The target is a STAS/SEC14 domain-containing protein from Hymenobacter.

Target sequence: MSASESAARSITYRPDLGLLIGRWFMNAPVATLQADYRALLAAAQEHHVGRWLLDVRRRDQLDPTLGQWTTGTFYPEASRQLAPLQLRIAVLCSPARLAVYADSARQQEYLNYGLAAERPYQLQLFGDEGQAMNWLNG

Starting minibinder sequence: SSFEEAFEVFERLVEKYKNNPQKVKKIIYFFILQFGTGHLEKVARAAGMTVEEVKRAAEEVKEQMRRQ

In silico complex, binder last:
Amino acid sequence: MSASESAARSITYRPDLGLLIGRWFMNAPVATLQADYRALLAAAQEHHVGRWLLDVRRRDQLDPTLGQWTTGTFYPEASRQLAPLQLRIAVLCSPARLAVYADSARQQEYLNYGLAAERPYQLQLFGDEGQAMNWLNG
Amino acid sequence: SSFEEAFEVFERLVEKYKNNPQKVKKIIYFFILQFGTGHLEKVARAAGMTVEEVKRAAEEVKEQMRRQ
């Protein structure tokens, strides 16, 4: 098991599951989150893993610029760098996210873009960790 | 439990926005995104809709978002 952790988040490679797991324990500025995503990619390249569980249940303050950047810039680049591995990302959401998505047209736009079948990556939302794990392993 | 917690939030949101049908449709859609279609009867009951109305509401929101 390979891991990197701070008070704010952890990144764990699970070779027994074939998964990379990112967990955020608190909200953070966009620049900090972008650095965390880059660290996820570095770990994914090191371990050759394209199945990511991103636990964002404790990170409910969403900045639309992060959603725009992840779905439109970061995930496509990560897909390219991990090829021929297929990048599959399960996002584990808290119940609070229902209201956030219902209330923000910008968040809806970037989510819809990332969910589209045309992306070079697969993105899906989950409210249950077991279901997310099953999808990543299927 | 994670489903039960999310469903309680769903019920509160539907009640909060009961006079805004378009917002209720969005809440239904996002709940289905997170939990799939295995709970449509509970969703329908909570929203005061039929299962067929729930399915159509979710598809309507999905199509609206595609056009953005």
């Amino acid at each position: 098991m390979s891991a990197s952790e701070s008070a704010a988040r952890s990144i764990t490679y699970r070779p027994d599951l074939g998964l990379l797991i990112g967990r955020w324990f608190m909200n953070a500025p966009v620049a900090t989150l972008q650095a965390d995503y880059r660290a996820l990619l570095a770990a994914a390249q090191e371990h050759h893993v394209g199945r990511w569980l991103l636990d964002v249940r404790r990170r409910d303050q969403l900045d639309p610029t992060l959603g725009q950047w992840t779905t439109g810039t970061f995930y496509p680049e990560a897909s390219r760098q991990l090829a021929p591995l297929q990048l599959r990302i399960a996002v584990l959401c808290s119940p609070a996210r229902l209201a956030v998505y219902a209330d923000s047209a910008r968040q809806q736009e970037y989510l819809n873009y990332g969910l589209a079948a045309e992306r070079p990556y697969q993105l899906q939302l989950f409210g249950d960790e077991g279901q997310a794990m099953n999808w990543l392993n299927g | 439990s994670s489903f039960e917690e999310a469903f309680e939030v769903f019920e509160r949101l539907v009640e909060k926005y009961k006079n805004n049908p378009q917002k209720v449709k969005k809440i239904i859609y996002f709940f289905i995104l997170q939990f799939g279609t295995g709970h449509l009867e509970k969703v329908a009951r909570a929203a005061g809709m039929t299962v067929e109305e729930v399915k159509r509401a979710a598809e309507e929101v999905k199509e609206q978002m595609r056009r953005q």

Every structure and outcome described here is a computer prediction, and none has been measured in the laboratory.

## Round 1: position 65

What does glutamine in place of the binder's Met65 do? Computed binding goes down sharply. Met65, on helix 4, rests against the target's Gln108 and Asn112, with a backbone hydrogen bond to the latter. The variant has no reliable bound position, suggesting that a polar amide cannot replace methionine's greasy packing. The starting design remains the template, the best design so far and the base for new mutations.

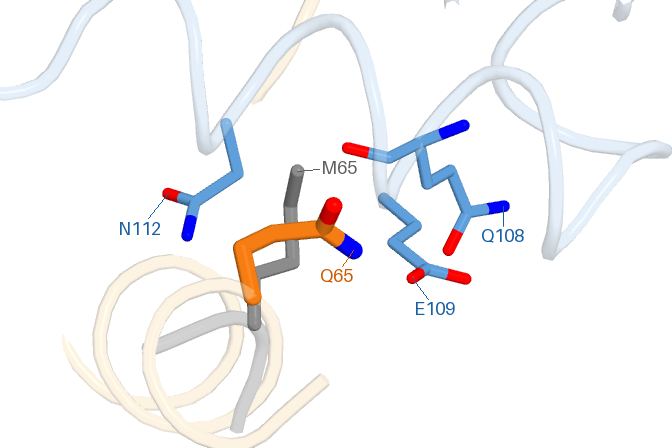
Glutamine (orange) in place of Met65 (gray), overlaid on the template's pose, with target Gln108, Glu109 and Asn112 (blue). Throughout, dashed lines are the polar contacts of just the one model drawn; some don't hold up in repeat predictions, and the text doesn't count them.

## Round 2: position 6

How does the binder fare with glutamine in place of Ala6? The modelled interaction gets much weaker. Ala6, on helix 1, lies against the target's Pro95, and the variant cannot be placed with confidence. A long polar side chain probably fits poorly where a methyl group meets the proline ring.

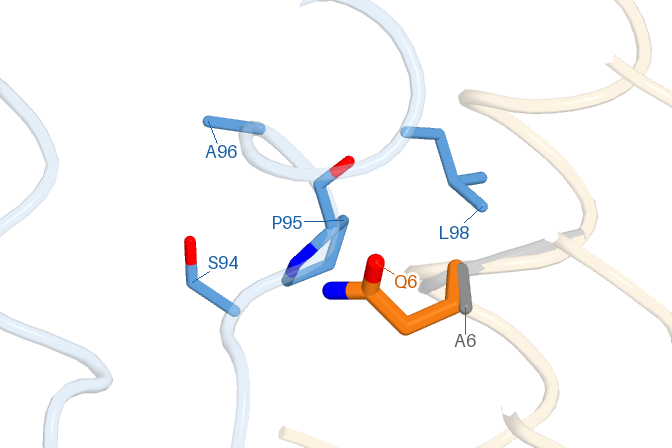
Glutamine in place of Ala6, overlaid on the template's pose near target Pro95 and Leu98.

## Round 3: positions 5 and 26

What follows from leucine in place of Glu5 and serine in place of Lys26? The pair is expected to reduce affinity. Glu5 only grazes the target's Pro95, whereas Lys26, on helix 2, packs against and hydrogen-bonds to the target's Gln108. Serine may be too short to do either, but with two mutations and no dependable pose, the cause stays open.

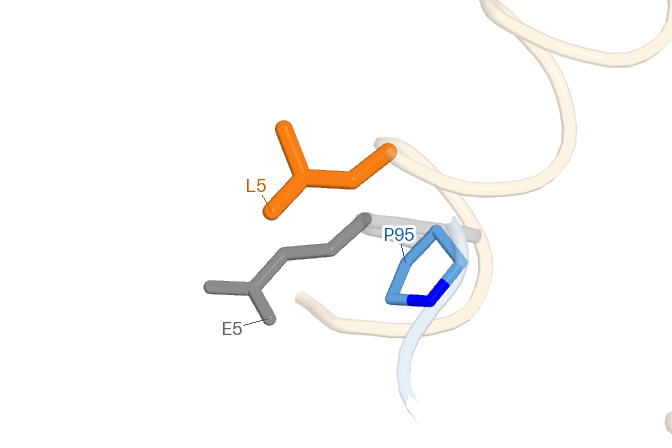
Leucine in place of Glu5, beside target Pro95.

## Round 4: positions 23 and 30

What about tyrosine in place of Lys23 with threonine in place of Phe30? Computed binding falls steeply, and the docking becomes uncertain. Lys23 touches the target's Ala102 and forms a salt bridge with its Asp103, while Phe30 nestles among the target's Tyr101, Ala102, Gln108 and Leu111. Losing either the charge or the broad ring could be responsible.

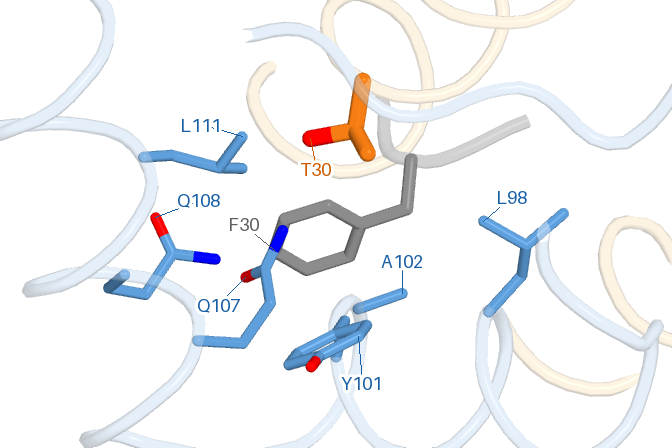
Threonine in place of Phe30, among target Tyr101, Ala102, Gln108 and Leu111.

## Round 5: position 5

Does phenylalanine in place of Glu5 make a difference? Predicted affinity stays about level, so the template is kept. The ring settles against the target's Pro95, which glutamate hardly reaches, but an added contact need not bring an advantage.

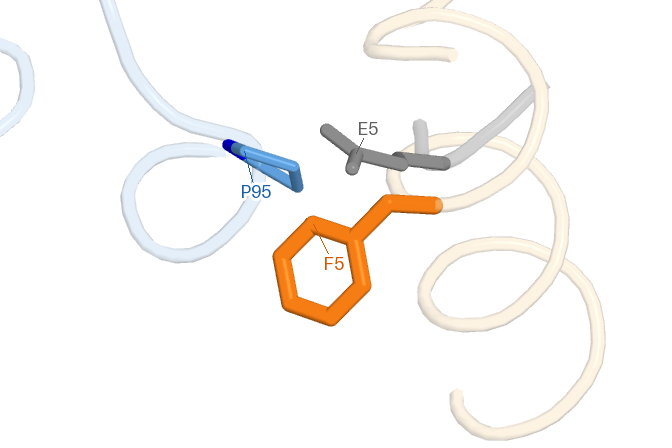
Phenylalanine in place of Glu5, beside target Pro95.

## Round 6: positions 26 and 30

How do arginine in place of Lys26 and tryptophan in place of Phe30 perform? The modelled interaction gets weaker. Both original residues meet the target's Gln108, and the variant finds no trustworthy pose. Charge and aromatic character are preserved, so the extra bulk may be the difficulty.

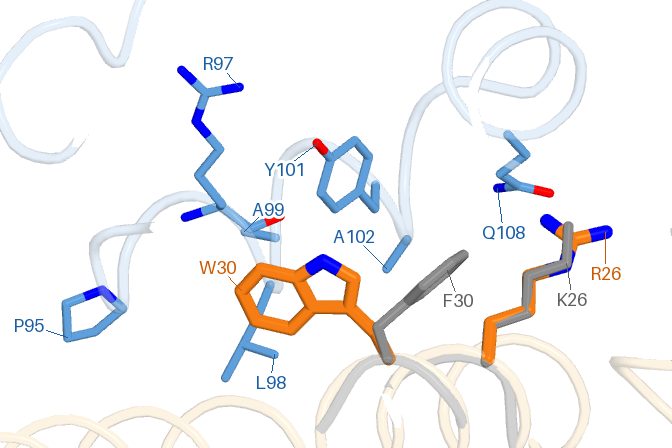
Arginine in place of Lys26 and tryptophan in place of Phe30, overlaid on the template's pose near target Tyr101, Ala102 and Gln108.

## Round 7: position 34

What happens with leucine in place of Gln34? Computed binding goes up greatly, and this variant becomes the template. Gln34, on helix 2, makes a backbone-to-backbone hydrogen bond with the target's Gly127. Leucine keeps it and adds packing against the target's Cys93, Leu98, Leu125 and Phe126, apparently filling a hydrophobic pocket ill suited to an amide. Elsewhere, binder Val9 reaches target Leu98, and binder Lys23 hydrogen-bonds to the backbone of target Ala102.

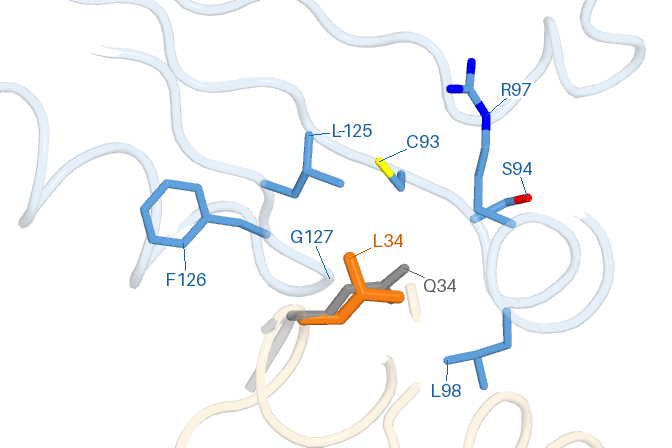
Leucine in place of Gln34, with target Cys93, Leu98, Leu125, Phe126 and Gly127.

## Round 8: positions 34 and 35

Where do glutamate in place of Leu34 and tryptophan in place of Phe35 lead? They are expected to reduce affinity severely, and no clear pose emerges. Putting a charge into leucine's hydrophobic pocket is the likely cost, although tryptophan might also crowd the target's Gly127, where Phe35 rests.

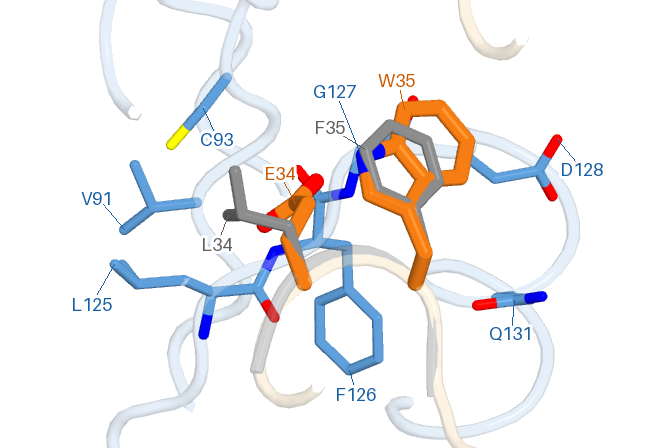
Glutamate in place of Leu34 and tryptophan in place of Phe35, overlaid on the template's pose near target Cys93, Leu125 and Gly127.

## Round 9: positions 1 and 26

What comes of isoleucine in place of Ser1 and tyrosine in place of Lys26? The modelled interaction becomes far weaker, leaving the binder's placement unresolved. Ser1, at the chain's tip, has no lasting target contact. Suspicion therefore falls on fitting a large ring where lysine meets the target's Gln108, though the two mutations are not separated.

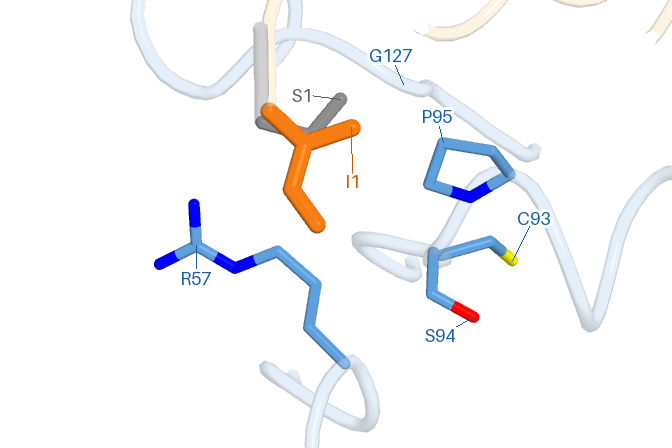
Isoleucine in place of Ser1, with target Arg57, Pro95 and Gly127.

## Round 10: position 23

How does isoleucine in place of Lys23 compare with the template? Computed binding drops a long way. Lysine pairs with the target's Asp103 and both packs against and hydrogen-bonds to its Ala102. Isoleucine merely brushes that alanine, and binder Val9 loses target Leu98. Lysine's reach and charged tip seem to matter in this template.

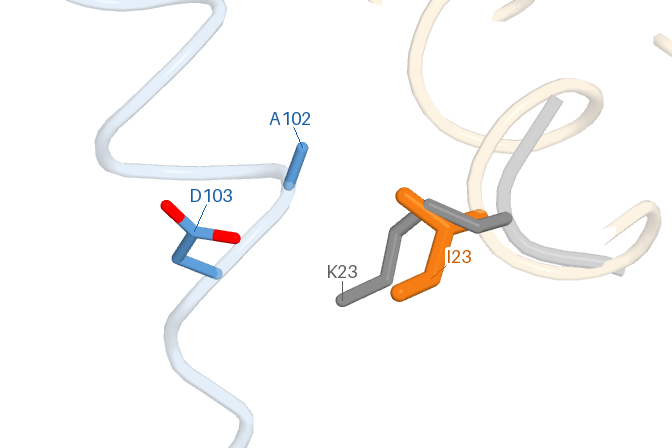
Isoleucine in place of Lys23, beside target Ala102 and Asp103.

## Round 11: positions 5 and 26

What is the effect of tyrosine in place of Glu5 and histidine in place of Lys26? The modelled interaction is about as strong as before, and neither mutation is kept. Tyrosine leans on the target's Pro95, while histidine trades the target's Gln108 for its Ala102. The contacts that binder Val9 and Lys23 acquire in round 7 disappear, so gains and losses may cancel.

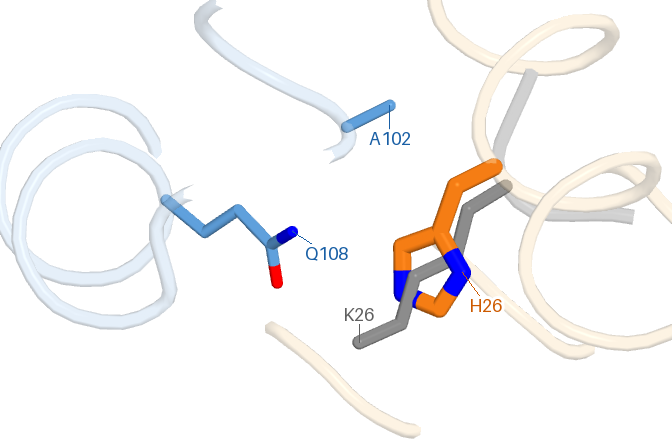
Histidine in place of Lys26, with target Ala102 and Gln108.

## Round 12: positions 7 and 31

What do leucine in place of Phe7 and isoleucine in place of Phe31 bring? They are expected to enhance affinity, and both enter the template. Position 7 has no steady target contact either way, and position 31 keeps touching the target's Leu98. Binder Phe35 gains a backbone hydrogen bond to target Gln131. Smaller side chains may let the helices settle differently, but neither mutation can be credited alone.

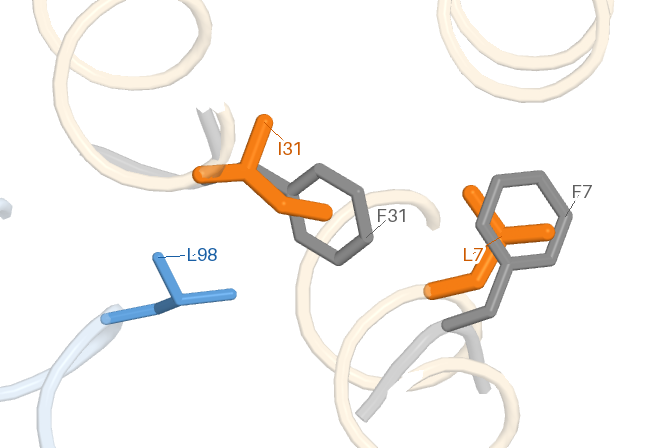
Leucine in place of Phe7 and isoleucine in place of Phe31, with target Leu98.

## Round 13: positions 27 and 35

How does the design respond to alanine in place of Ile27 and tyrosine in place of Phe35? Computed binding goes up, making this the new template. Tyrosine lies on the target's Gly127 as phenylalanine does. Around the target's Ala102, alanine makes lighter contact than isoleucine, binder Phe30 gains packing, and binder Leu13 and Lys23 lose packing and a hydrogen bond, respectively. These shifts do not clearly explain the gain.

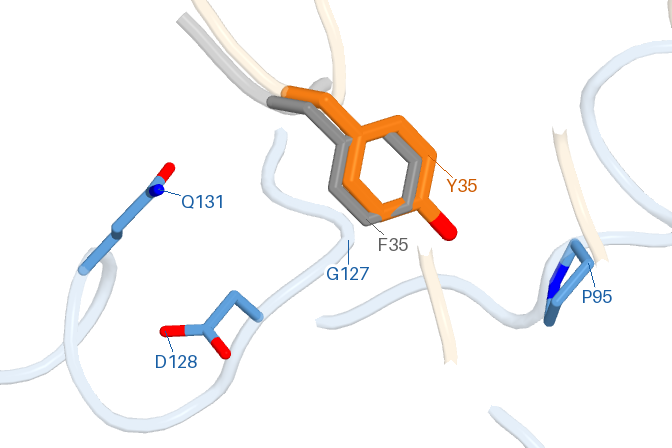
Tyrosine in place of Phe35, near target Gly127, Asp128 and Gln131.

## Round 14: positions 6 and 34

What results from tyrosine in place of Ala6 and aspartate in place of Leu34? The modelled interaction weakens drastically, with no convincing pose. Tyrosine probably crowds the target's Pro95, and aspartate brings a charge to the hydrophobic pocket by the target's Leu125. Either could suffice, in keeping with rounds 2 and 8.

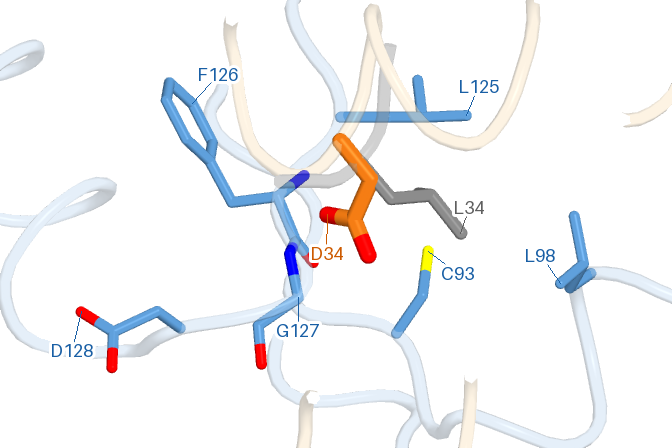
Aspartate in place of Leu34, overlaid on the template's pose near target Cys93, Leu98, Leu125 and Phe126.

## Round 15: positions 16 and 26

What changes with leucine in place of Lys16 and glutamate in place of Lys26? Computed binding goes down heavily. Leucine removes a salt bridge from helix 1 to the target's Asp103. Glutamate still hydrogen-bonds to the target's Gln108 but no longer packs against it, while binder Lys23 regains its bond to target Ala102. A more negative binder surface may be unwelcome near the target's aspartate.

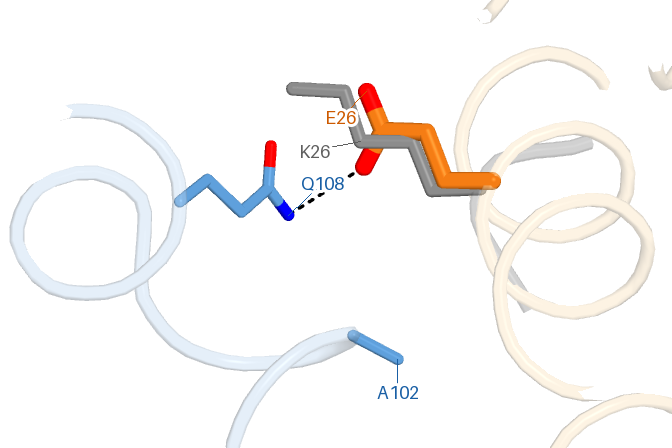
Glutamate in place of Lys26, with target Ala102 and Gln108.

## Round 16: positions 16 and 66

Do histidine in place of Lys16 and histidine in place of Arg66 shift the balance? Expected affinity hardly moves, and the template stands. His66 makes a backbone hydrogen bond to the target's Asn112, which arginine only skims. Position 16 loses its salt bridge to target Asp103, but binder Lys23 picks one up, hinting that the lysines can sometimes cover for each other.

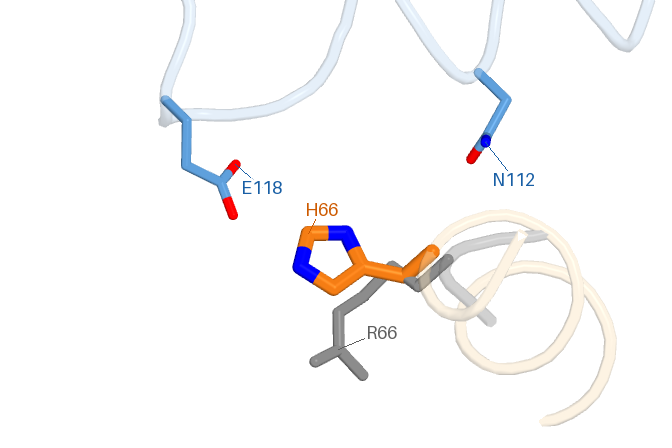
Histidine in place of Arg66, with target Asn112 and Glu118.

## Round 17: position 66

And glutamate in place of Arg66? Computed binding is essentially unchanged, so the mutation is left behind. Glutamate also makes a backbone hydrogen bond to the target's Asn112. With the charge reversed to so little effect, this side chain appears to matter little.

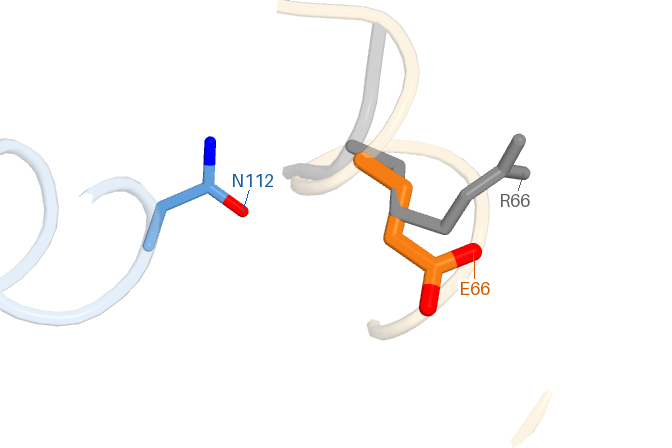
Glutamate in place of Arg66, beside target Asn112.

## Round 18: positions 5 and 30

How do aspartate in place of Glu5 and methionine in place of Phe30 fare? The modelled interaction holds roughly steady, and the template is retained. Aspartate draws back from the target's Pro95, which Glu5 now lies against. Methionine keeps the target's Tyr101 but otherwise shifts to its Arg97 and Leu98. Binder Ser2 and Met65 lose hydrogen bonds, while binder Tyr17 and Lys23 gain packing around target Ala102. A flexible hydrophobic side chain can apparently stand in for the ring here.

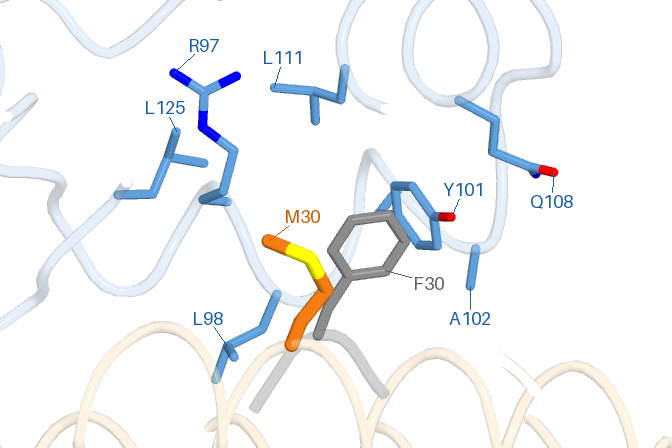
Methionine in place of Phe30, among target Arg97, Leu98, Tyr101 and Leu111.

## The best design

The design from round 13 is the best overall, with far stronger predicted binding than the start. It carries Leu7, Ala27, Ile31, Leu34 and Tyr35.

Final sequence: SSFEEALEVFERLVEKYKNNPQKVKKAIYFIILLYGTGHLEKVARAAGMTVEEVKRAAEEVKEQMRRQ

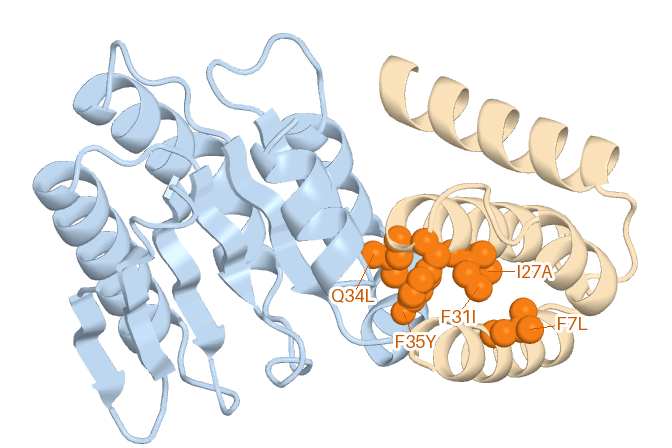
The final complex, with the target pale blue, the binder pale orange and side chains that differ from the start as orange spheres.

## What this target wants

The predictions favor a hydrophobic face on binder helix 2. The clearest preference is leucine at 34, packed among the target's Cys93, Leu98, Leu125 and Phe126 with its backbone bonded to Gly127. Binder Phe30, Ile31, Leu33 and Tyr35 extend this face, with methionine a possible alternative at 30. On the flanks, the models prefer a small alanine at binder position 6 against target Pro95, and methionine at 65 against target Gln108 and Asn112.

They also favor a lysine within reach of the target's Asp103, from binder position 16 or 23, and lysine or perhaps histidine at 26. Binder positions 5 and 66 are more forgiving.

The predictions argue against glutamine at binder positions 6, 34 or 65 and isoleucine at 23. On the less certain evidence of paired mutations, they also discourage acidic residues at 26 or 34, serine, arginine or tyrosine at 26, tyrosine at 6, and threonine or tryptophan at 30.